A binder for this site on a Microbacterium dipeptide/oligopeptide/nickel ABC transporter ATP-binding protein has to cover a chemically mixed surface. Leucine, proline and aromatic rings lie close to charged and hydrogen-bonding groups, and burying nonpolar surface pays only if the polar groups nearby keep a partner or access to water. All structures and effects on binding described here are inferred by computation, and none has been measured.

Target sequence: MPTPDGEIELVHDTSIRIGQGEVVGLAGESGSGKSMTASAVMGILPEGATASGRVLFEGRDLLNLSTRELNEVRGNRISIVFQDPTAALHPLLRIGTQITEHLIHHTGVSQKQAQARAIELLDLVRIRDPHQAITAYPHQFSGGMRQRAAIAIALACEPRLLIADEPTTALDVTVQAGILRLFDRLARETGVSMLFITHDLGVMSAIADRTYIFKDGTVVEHGPTNEILNTPSHEYTRALIASRAQSLAAQRTHRGGAR

Starting binder, 91 residues: MSARRRAELPNGDVLEVEPLDDPDRPDWVRLRWRRAGRPRPHEFHVPSDIEENIDHLPQSDEAARAFADGVTALLERGPLPRFRGLVRPAR

In silico complex, binder last:
Amino acid sequence: MPTPDGEIELVHDTSIRIGQGEVVGLAGESGSGKSMTASAVMGILPEGATASGRVLFEGRDLLNLSTRELNEVRGNRISIVFQDPTAALHPLLRIGTQITEHLIHHTGVSQKQAQARAIELLDLVRIRDPHQAITAYPHQFSGGMRQRAAIAIALACEPRLLIADEPTTALDVTVQAGILRLFDRLARETGVSMLFITHDLGVMSAIADRTYIFKDGTVVEHGPTNEILNTPSHEYTRALIASRAQSLAAQRTHRGGAR
Amino acid sequence: MSARRRAELPNGDVLEVEPLDDPDRPDWVRLRWRRAGRPRPHEFHVPSDIEENIDHLPQSDEAARAFADGVTALLERGPLPRFRGLVRPAR
Repeated sequence: MPTPDGEIELVHDTSIRIGQGEVVGLAGESGSGKSMTASAVMGILPEGATASGRVLFEGRDLLNLSTRELNEVRGNRISIVFQDPTAALHPLLRIGTQITEHLIHHTGVSQKQAQARAIELLDLVRIRDPHQAITAYPHQFSGGMRQRAAIAIALACEPRLLIADEPTTALDVTVQAGILRLFDRLARETGVSMLFITHDLGVMSAIADRTYIFKDGTVVEHGPTNEILNTPSHEYTRALIASRAQSLAAQRTHRGGAR
Repeated sequence: MSARRRAELPNGDVLEVEPLDDPDRPDWVRLRWRRAGRPRPHEFHVPSDIEENIDHLPQSDEAARAFADGVTALLERGPLPRFRGLVRPAR
């Protein structure tokens, strides 16, 4: 993992491609580097971490952008939904304020326009009574509602790419299905491209067109999601699938297994 | 005015809200969060109407836990890059 210059290379030799309107999955065990890939794209790496290689977005390498230039892309053209919905929202600001500040910052619309858009976004993510919801604080929402609000913020500027980093992991299983259906509907209705990061192969089979399998910062296998899950070629992928099959036998999910 | 409001949450935490009384930020409040068993409160200055803020304080065990988790994440990780408008905790 350490490089010759004393820096840790967490995402090594990775080539991931996401087509327009495509939902691409990124799967692997904890510590495989999948979340660090999302952080590198967004320029929010932890202190002491660096990124190498290229992140090509609309013909430009994001790793070569200044902080100011990257800020014009992130939150506007590329957005991220984080794992913990409680931490994804500012706990001391009303939901409406968080949406309108984001919109005004990136698009320069008036406060009135931003507020109208915020109501539309809350309706898009199926939060009941959006006019009332804009005055609420995050602690007044359920975990599923908090995640829907976080998704609304991420969609506010109509991004071309949405990165969803373990977006259902902190939610109970009954809420997860609703959030997955929301992502599926958003992909179909808005045409937004998605990078969907999860360790849960059942989630992956439900949402992703193609899947990349990560191990130790490297893509070991990729392809159509059904092919990855049904006819894996890499030993690590087979072990992940075998581990999932054993876990499903013990837990019995609402979906009952693979497609 | 009798603007200081106090709520004891189900988990034993105490929230206090009062007007900030800053002429440059007239609709701002001071929020103090005392975690149960800890002597030092966390203090935040936030934009809000004082009366609406008090009415929205966490009233259930679930809401209090969600509030505590959110503020803890804010203190540990800082605000997300695209958020603005929150005055940092007083040191």

Every change is made in the binder, and each mutant is built on and compared with the running best. At first that is the starting design, which has no reliably modelled position on the target.

L57V/L74Q/R84F is predicted to weaken binding. It shortens a leucine in helix 1, makes a helix 2 leucine polar and replaces a loop arginine with an aromatic ring. Neither design docks convincingly, so the comparison is uncertain and cannot be traced to contacts.

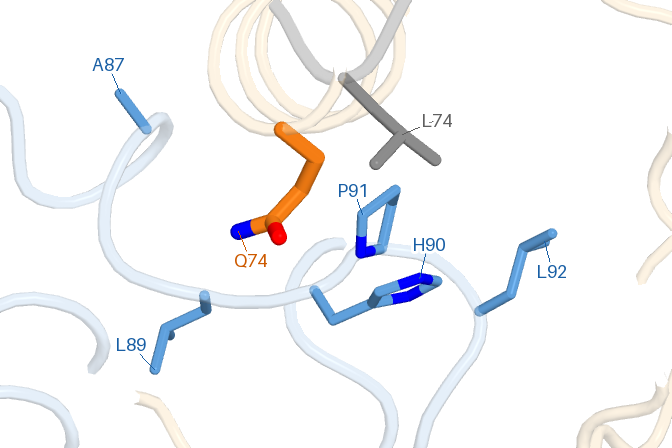
L74Q near target Ala87, Leu89, His90, Pro91 and Leu92, with the old side chain in gray, the new one in orange and target residues in blue. Each close-up shows one of several predicted models, with close polar atoms joined by dashes; the description keeps to bonds found in a majority of the models.

With L57N/P58S/L86H, computed binding goes down. Two neighbors in helix 1 and a loop leucine all become more polar. That may leave less nonpolar surface to bury, but the binder's placement is still too doubtful to say.

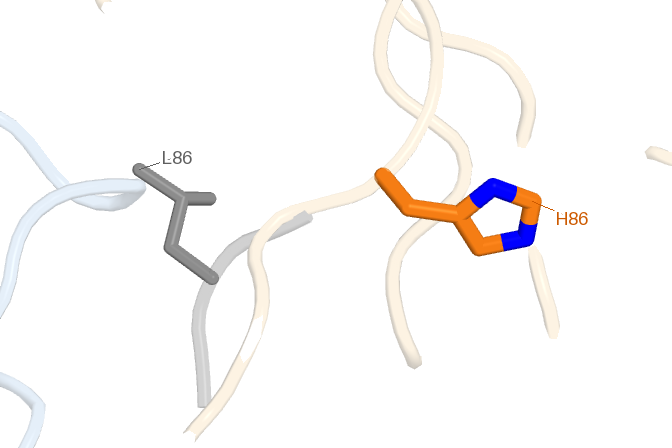
L86H, with the old binder laid onto the new pose and no target residue near enough to draw.

The predicted effect of L74Q/R77Y/R84P is negative. Glutamine again replaces leucine in helix 2, while arginines in that helix and the following loop become tyrosine and proline. With no dependable pose, there are no contacts to explain the result.

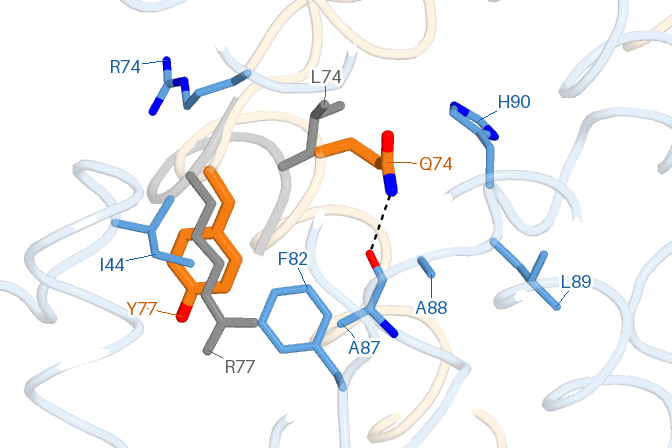
L74Q and R77Y, with the old binder laid onto the new pose, near target residues including Phe82, Ala87, Ala88, Leu89 and His90.

L31S/F44L is predicted to weaken binding. Both changes shrink hydrophobic side chains, in strands 3 and 4, which could affect the binder's fold as well as its binding surface. The pose remains unresolved, and the starting design stays the running best.

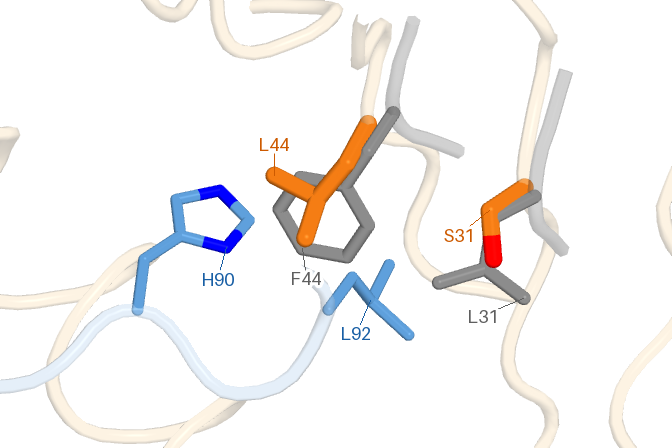
F44L and L31S near target His90 and Leu92, with the old binder laid onto the new pose.

For A66W/G70A/V71L, computed binding goes up, and the binder now settles into a defined position. All three changes add bulk to helix 2. Trp66 lies against target Pro91, Pro138, His139 and Arg146 and hydrogen-bonds to target Thr86. Ala70 meets target Pro91, and Leu71 covers both that proline and target Leu92.

An indole offers a broad face to rings and an NH for hydrogen bonding, a plausible match for this mixed patch. Alanine also favors a helix more than glycine does. The changes arrive together, so they share the credit, and all three enter the running best.

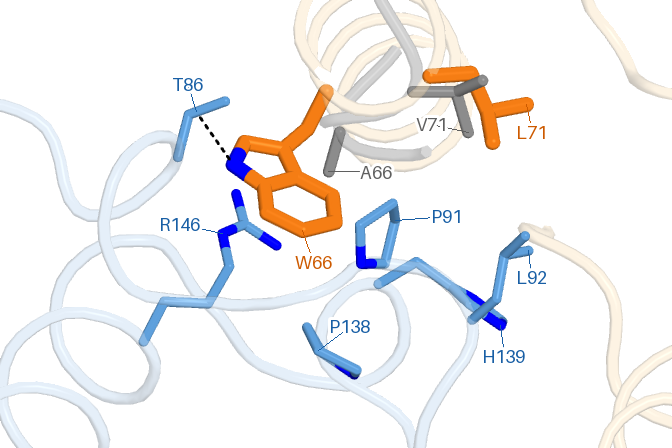
A66W and V71L with target Thr86, Pro91, Leu92, Pro138, His139 and Arg146.

D49E/P58V/L71Y has a negative predicted effect, and the pose becomes uncertain again. In the running best, Asp49 in helix 1 forms a salt bridge with target Arg94 and a backbone hydrogen bond with target Tyr137, while Pro58 rests on target His139. Glutamate keeps the charge but lengthens its reach, and tyrosine may be too large or polar for Leu71's place beside target Pro91 and Leu92. Any of the three could be responsible.

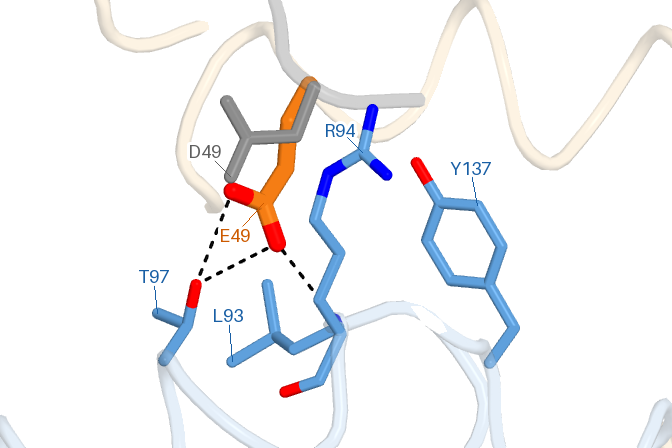
D49E with target Leu93, Arg94, Thr97 and Tyr137.

R38E/P58A/G85R is predicted to strengthen binding. Arg85, in a loop where glycine made no lasting contact, forms a salt bridge with target Glu101. Ala58 gives up the proline's contact with target His139, and loop position 38 stays off the interface.

Elsewhere, binder Asp49 lies closer against target Arg94, and Ile50 gains packing and a backbone hydrogen bond with target Tyr137. Binder Pro47 loses target Leu93, and Leu80 draws back from target Ala87 and Ala88. The new charge pair and a better seated helix 1 may both help, and all three changes are carried forward.

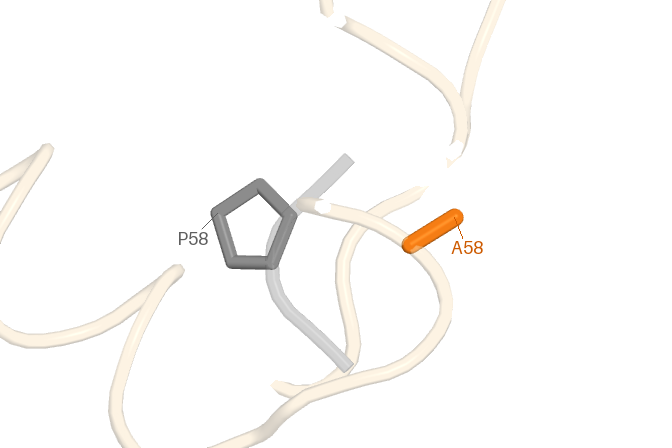
P58A, with the old binder laid onto the new pose and no target residue within drawing range.

Computed binding goes down sharply with D49V/H56T/E62V. Val49 makes a backbone hydrogen bond to target Tyr137 but cannot pair with target Arg94. His56, in helix 1, had hydrogen-bonded to target His139 and lain against it and Gln140, whereas threonine only grazes the glutamine. Val62, in helix 2, loses the glutamate's salt bridge to target Arg146. A few contacts appear around target Ala88 and Leu93, but they apparently cannot offset so many polar losses at once.

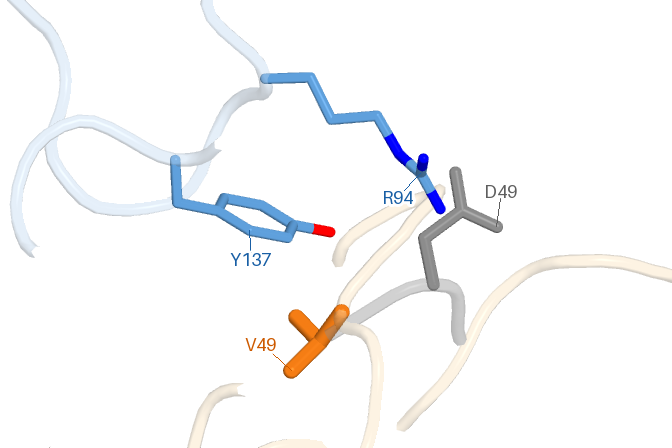
D49V with target Arg94 and Tyr137.

W66A/R77S/R85A has a strongly negative predicted effect and leaves no trustworthy pose. It strips the indole from target Pro91, Pro138, His139 and Arg146, removes the salt bridge to target Glu101, and shortens Arg77, which only brushed target Thr86 and Ala87. The tryptophan's broad footprint makes it the likeliest cause, although this mutant does not isolate it.

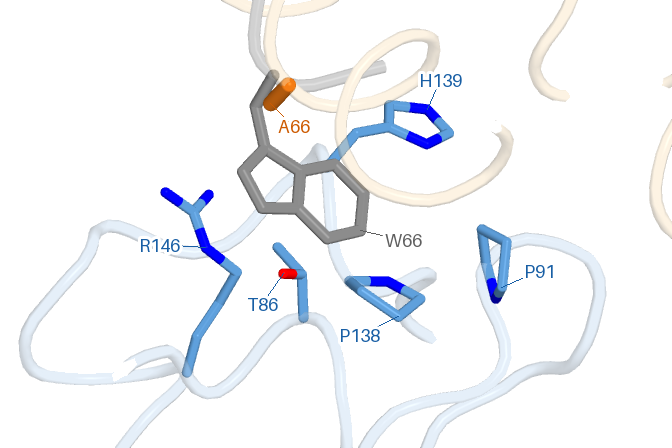
W66A with target Thr86, Pro91, Pro138, His139 and Arg146.

I50V/L57Y/L71V is predicted to weaken binding greatly, and the binder loses its defined position. Ile50 had spanned target Leu92 and Tyr137, and Leu71 had covered target Pro91 and Leu92. Valine at both positions probably leaves the target's leucine less well enclosed. Tyrosine may also crowd target His139, where Leu57 had fitted.

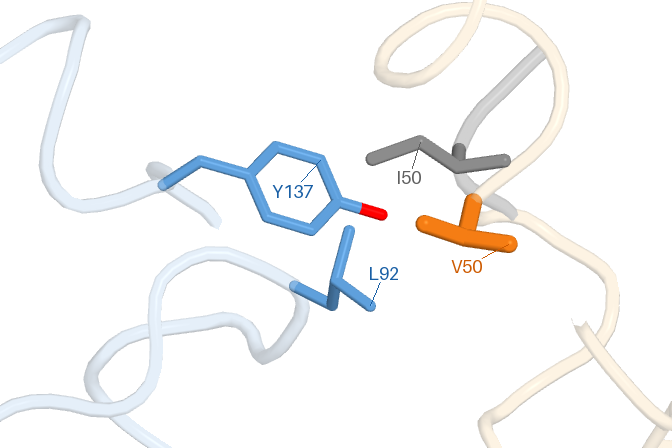
I50V with target Leu92 and Tyr137.

With N53Y/E62D/A63L, computed binding goes down a long way. In helix 1, Tyr53 contacts target Tyr137 and His139 but lacks the asparagine's hydrogen bond to target Gln140. Asp62, one carbon shorter than glutamate, no longer reaches target Arg146. Leu63 meets target His139 as alanine did, while binder His56 loses its hold on target His139 and Gln140, perhaps displaced by the added bulk. New contacts from binder Arg82 and Arg85 to target Ala88 and His105, respectively, do not make up the difference.

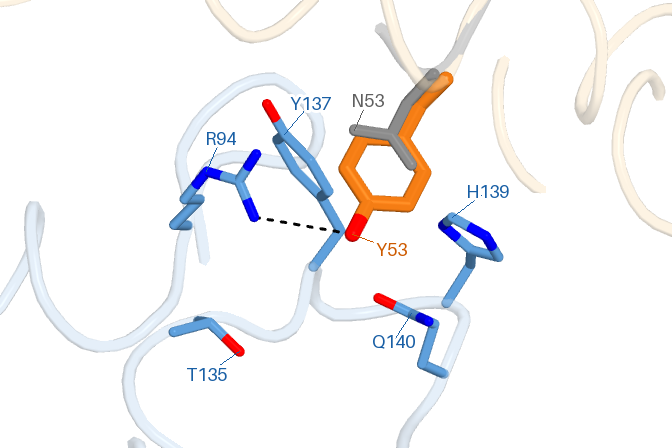
N53Y, with the old binder laid onto the new pose, near target Arg94, Thr135, Tyr137, His139 and Gln140.

The predicted effect of T72V/L80D is positive. Position 72 in helix 2 makes no sustained target contact as either residue, and Asp80 gives up the loop leucine's faint touch on target Ala87. The gains lie elsewhere, with binder Trp66 settling against target Thr86 and binder Arg77 against target Ala87. Aspartate may suit an exposed loop better than leucine, but the contacts give no direct explanation. Both changes join the running best.

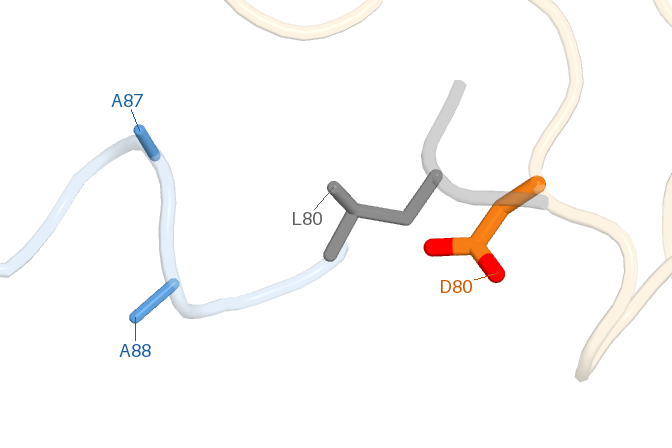
L80D with target Ala87 and Ala88.

D49P/F83R/V87T is predicted to weaken binding. Pro49 loses the salt bridge to target Arg94 and the hydrogen bond to target Tyr137, and binder Glu52 lets go of that arginine too. Loop residue Phe83 had nestled among target His90, Leu93, Gln98 and Glu101, and arginine only skims this patch despite the nearby acid. Binder Thr87 hydrogen-bonds to target His90 but gives up valine's packing with His90 and Leu93. Helix 2 also loses contacts with target Thr86 and Ala87. The patch seems to prefer nonpolar cover, though the proline may contribute to the drop.

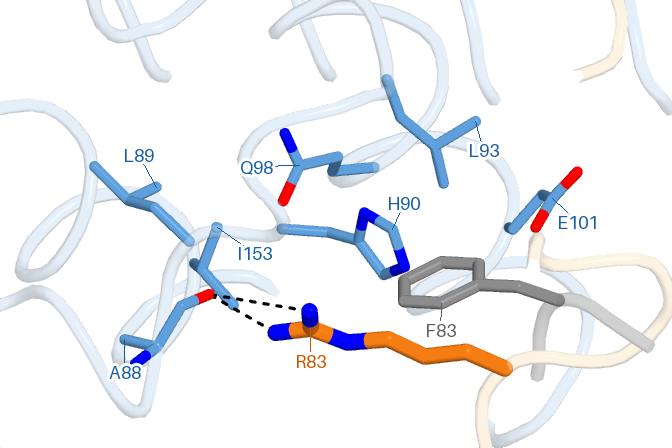
F83R with target Ala88, Leu89, His90, Leu93, Gln98, Glu101 and Ile153.

For N53K/A63F/L71I, the predicted effect is large and negative, with no reliable placement remaining. Asn53 had fitted against target Tyr137 and His139 while hydrogen-bonding to Gln140, an arrangement that a long, charged lysine is unlikely to reproduce. Phenylalanine may overfill Ala63's space beside target His139, and isoleucine alters the shape presented to target Pro91 and Leu92.

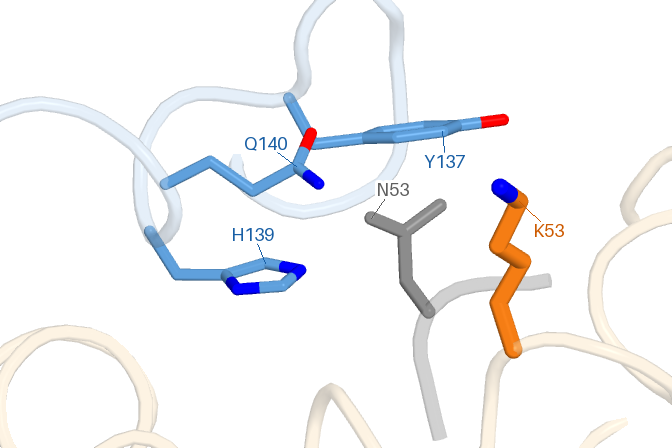
N53K near target Tyr137, His139 and Gln140, with the mutant laid onto the earlier design's pose.

Computed binding goes down with F44Y/L71I. Tyr44 still meets target Leu92, and Ile71 still meets target Pro91 and Leu92. However, binder Leu31 slips off that leucine and Trp66 loses its packing against target Thr86. An added hydroxyl or a shifted branch point may be enough to disturb a snug nonpolar cluster.

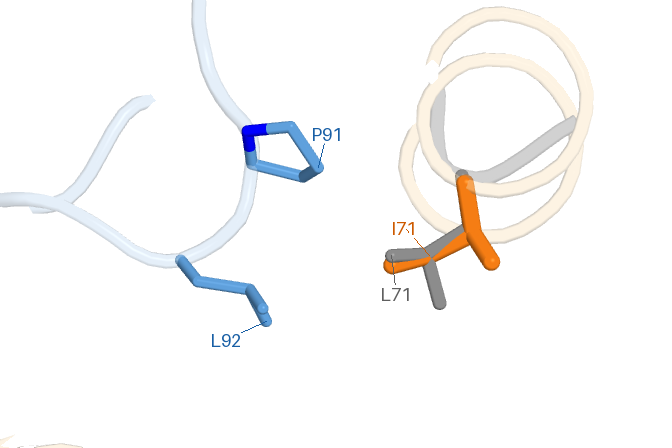
L71I with target Pro91 and Leu92.

V46I/D49I leaves computed binding essentially unchanged, and the running best is kept. Ile46, in strand 4, contacts target Leu92 as valine did. Ile49 loses the salt bridge to target Arg94 and only brushes target Tyr137. Binder Glu52 also loses its salt bridge, and Ile50 its packing, while binder Ser48 gains a backbone hydrogen bond to target Tyr137. The contacts do not explain the even result, but it suggests that pairing with target Arg94 is dispensable here, and that losing it need not account for the earlier drops.

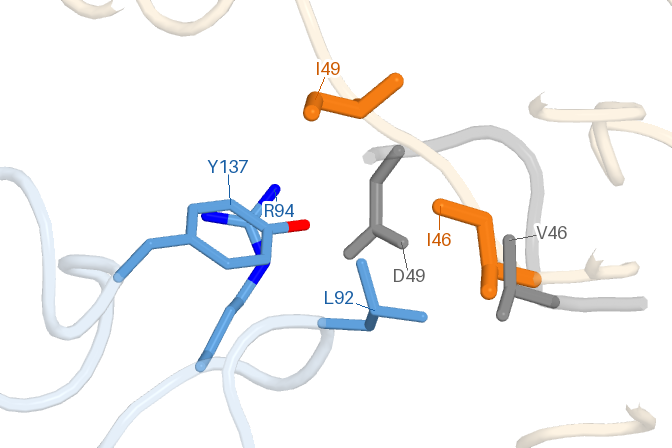
D49I and V46I with target Leu92, Arg94 and Tyr137.

L31E/F44H/N53D is predicted to weaken binding severely. Glu31 retains only a glancing contact with target Leu92, and His44 still meets it but with a more polar ring. Asp53, although shaped like asparagine, loses the hydrogen bond to target Gln140 and hardly reaches target Tyr137 and His139. Charge beside a leucine and loss of the amide donor are both plausible costs.

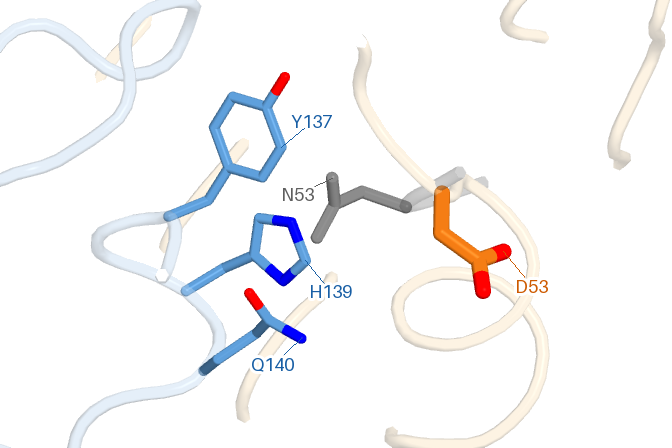
N53D with target Tyr137, His139 and Gln140.

The best design overall carries R38E/P58A/A66W/G70A/V71L/T72V/L80D/G85R. It has a confidently modelled interface and is predicted to bind far better than the start.

Final sequence: MSARRRAELPNGDVLEVEPLDDPDRPDWVRLRWRRAGEPRPHEFHVPSDIEENIDHLAQSDEAARWFADALVALLERGPDPRFRRLVRPAR

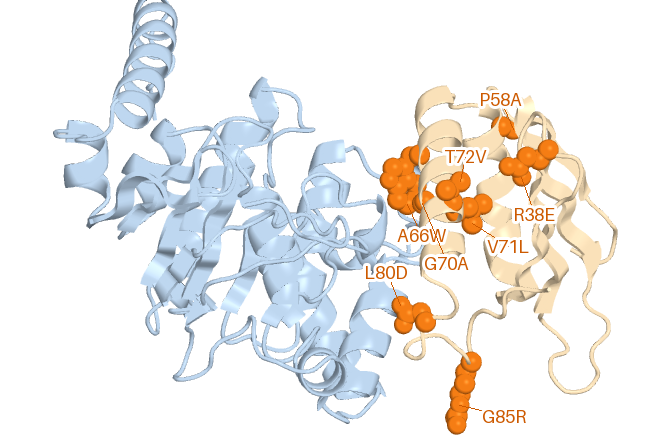
The whole final complex, with the target in pale blue, the binder in pale orange and side chains that differ from the start as orange spheres.

The predictions favor a nonpolar enclosure around target Pro91 and Leu92, supplied by binder Leu31, Phe44, Val46, Ile50, Phe67, Ala70, Leu71 and Leu74. Beside it they favor a large aromatic at binder position 66, where tryptophan reaches from target Thr86 and Pro91 to Pro138, His139 and Arg146. Binder Phe83, Leu86 and Val87 extend the nonpolar cover over target Leu93 and its neighbors.

Around target Tyr137, His139 and Gln140, the favored side chains are closely sized: a neutral amide at binder position 53, histidine at 56, leucine at 57 and a small residue at 63. Binder position 62 is best served by an acid long enough to reach target Arg146. At the edge, binder Arg77 and Arg82 hydrogen-bond to the target's Ala87 backbone and His102, respectively. Charge pairs with target Arg94 appear more negotiable, and the salt bridge from binder Arg85 to target Glu101 is not a steady feature of the final model.

Because every mutant combines changes, these preferences are inferences. The predictions argue against shrinking Trp66, placing polar groups against target Leu92, replacing Phe83 with a charged residue, crowding target His139, and assuming that a similar side chain will do for Asn53, Glu62 or Leu71.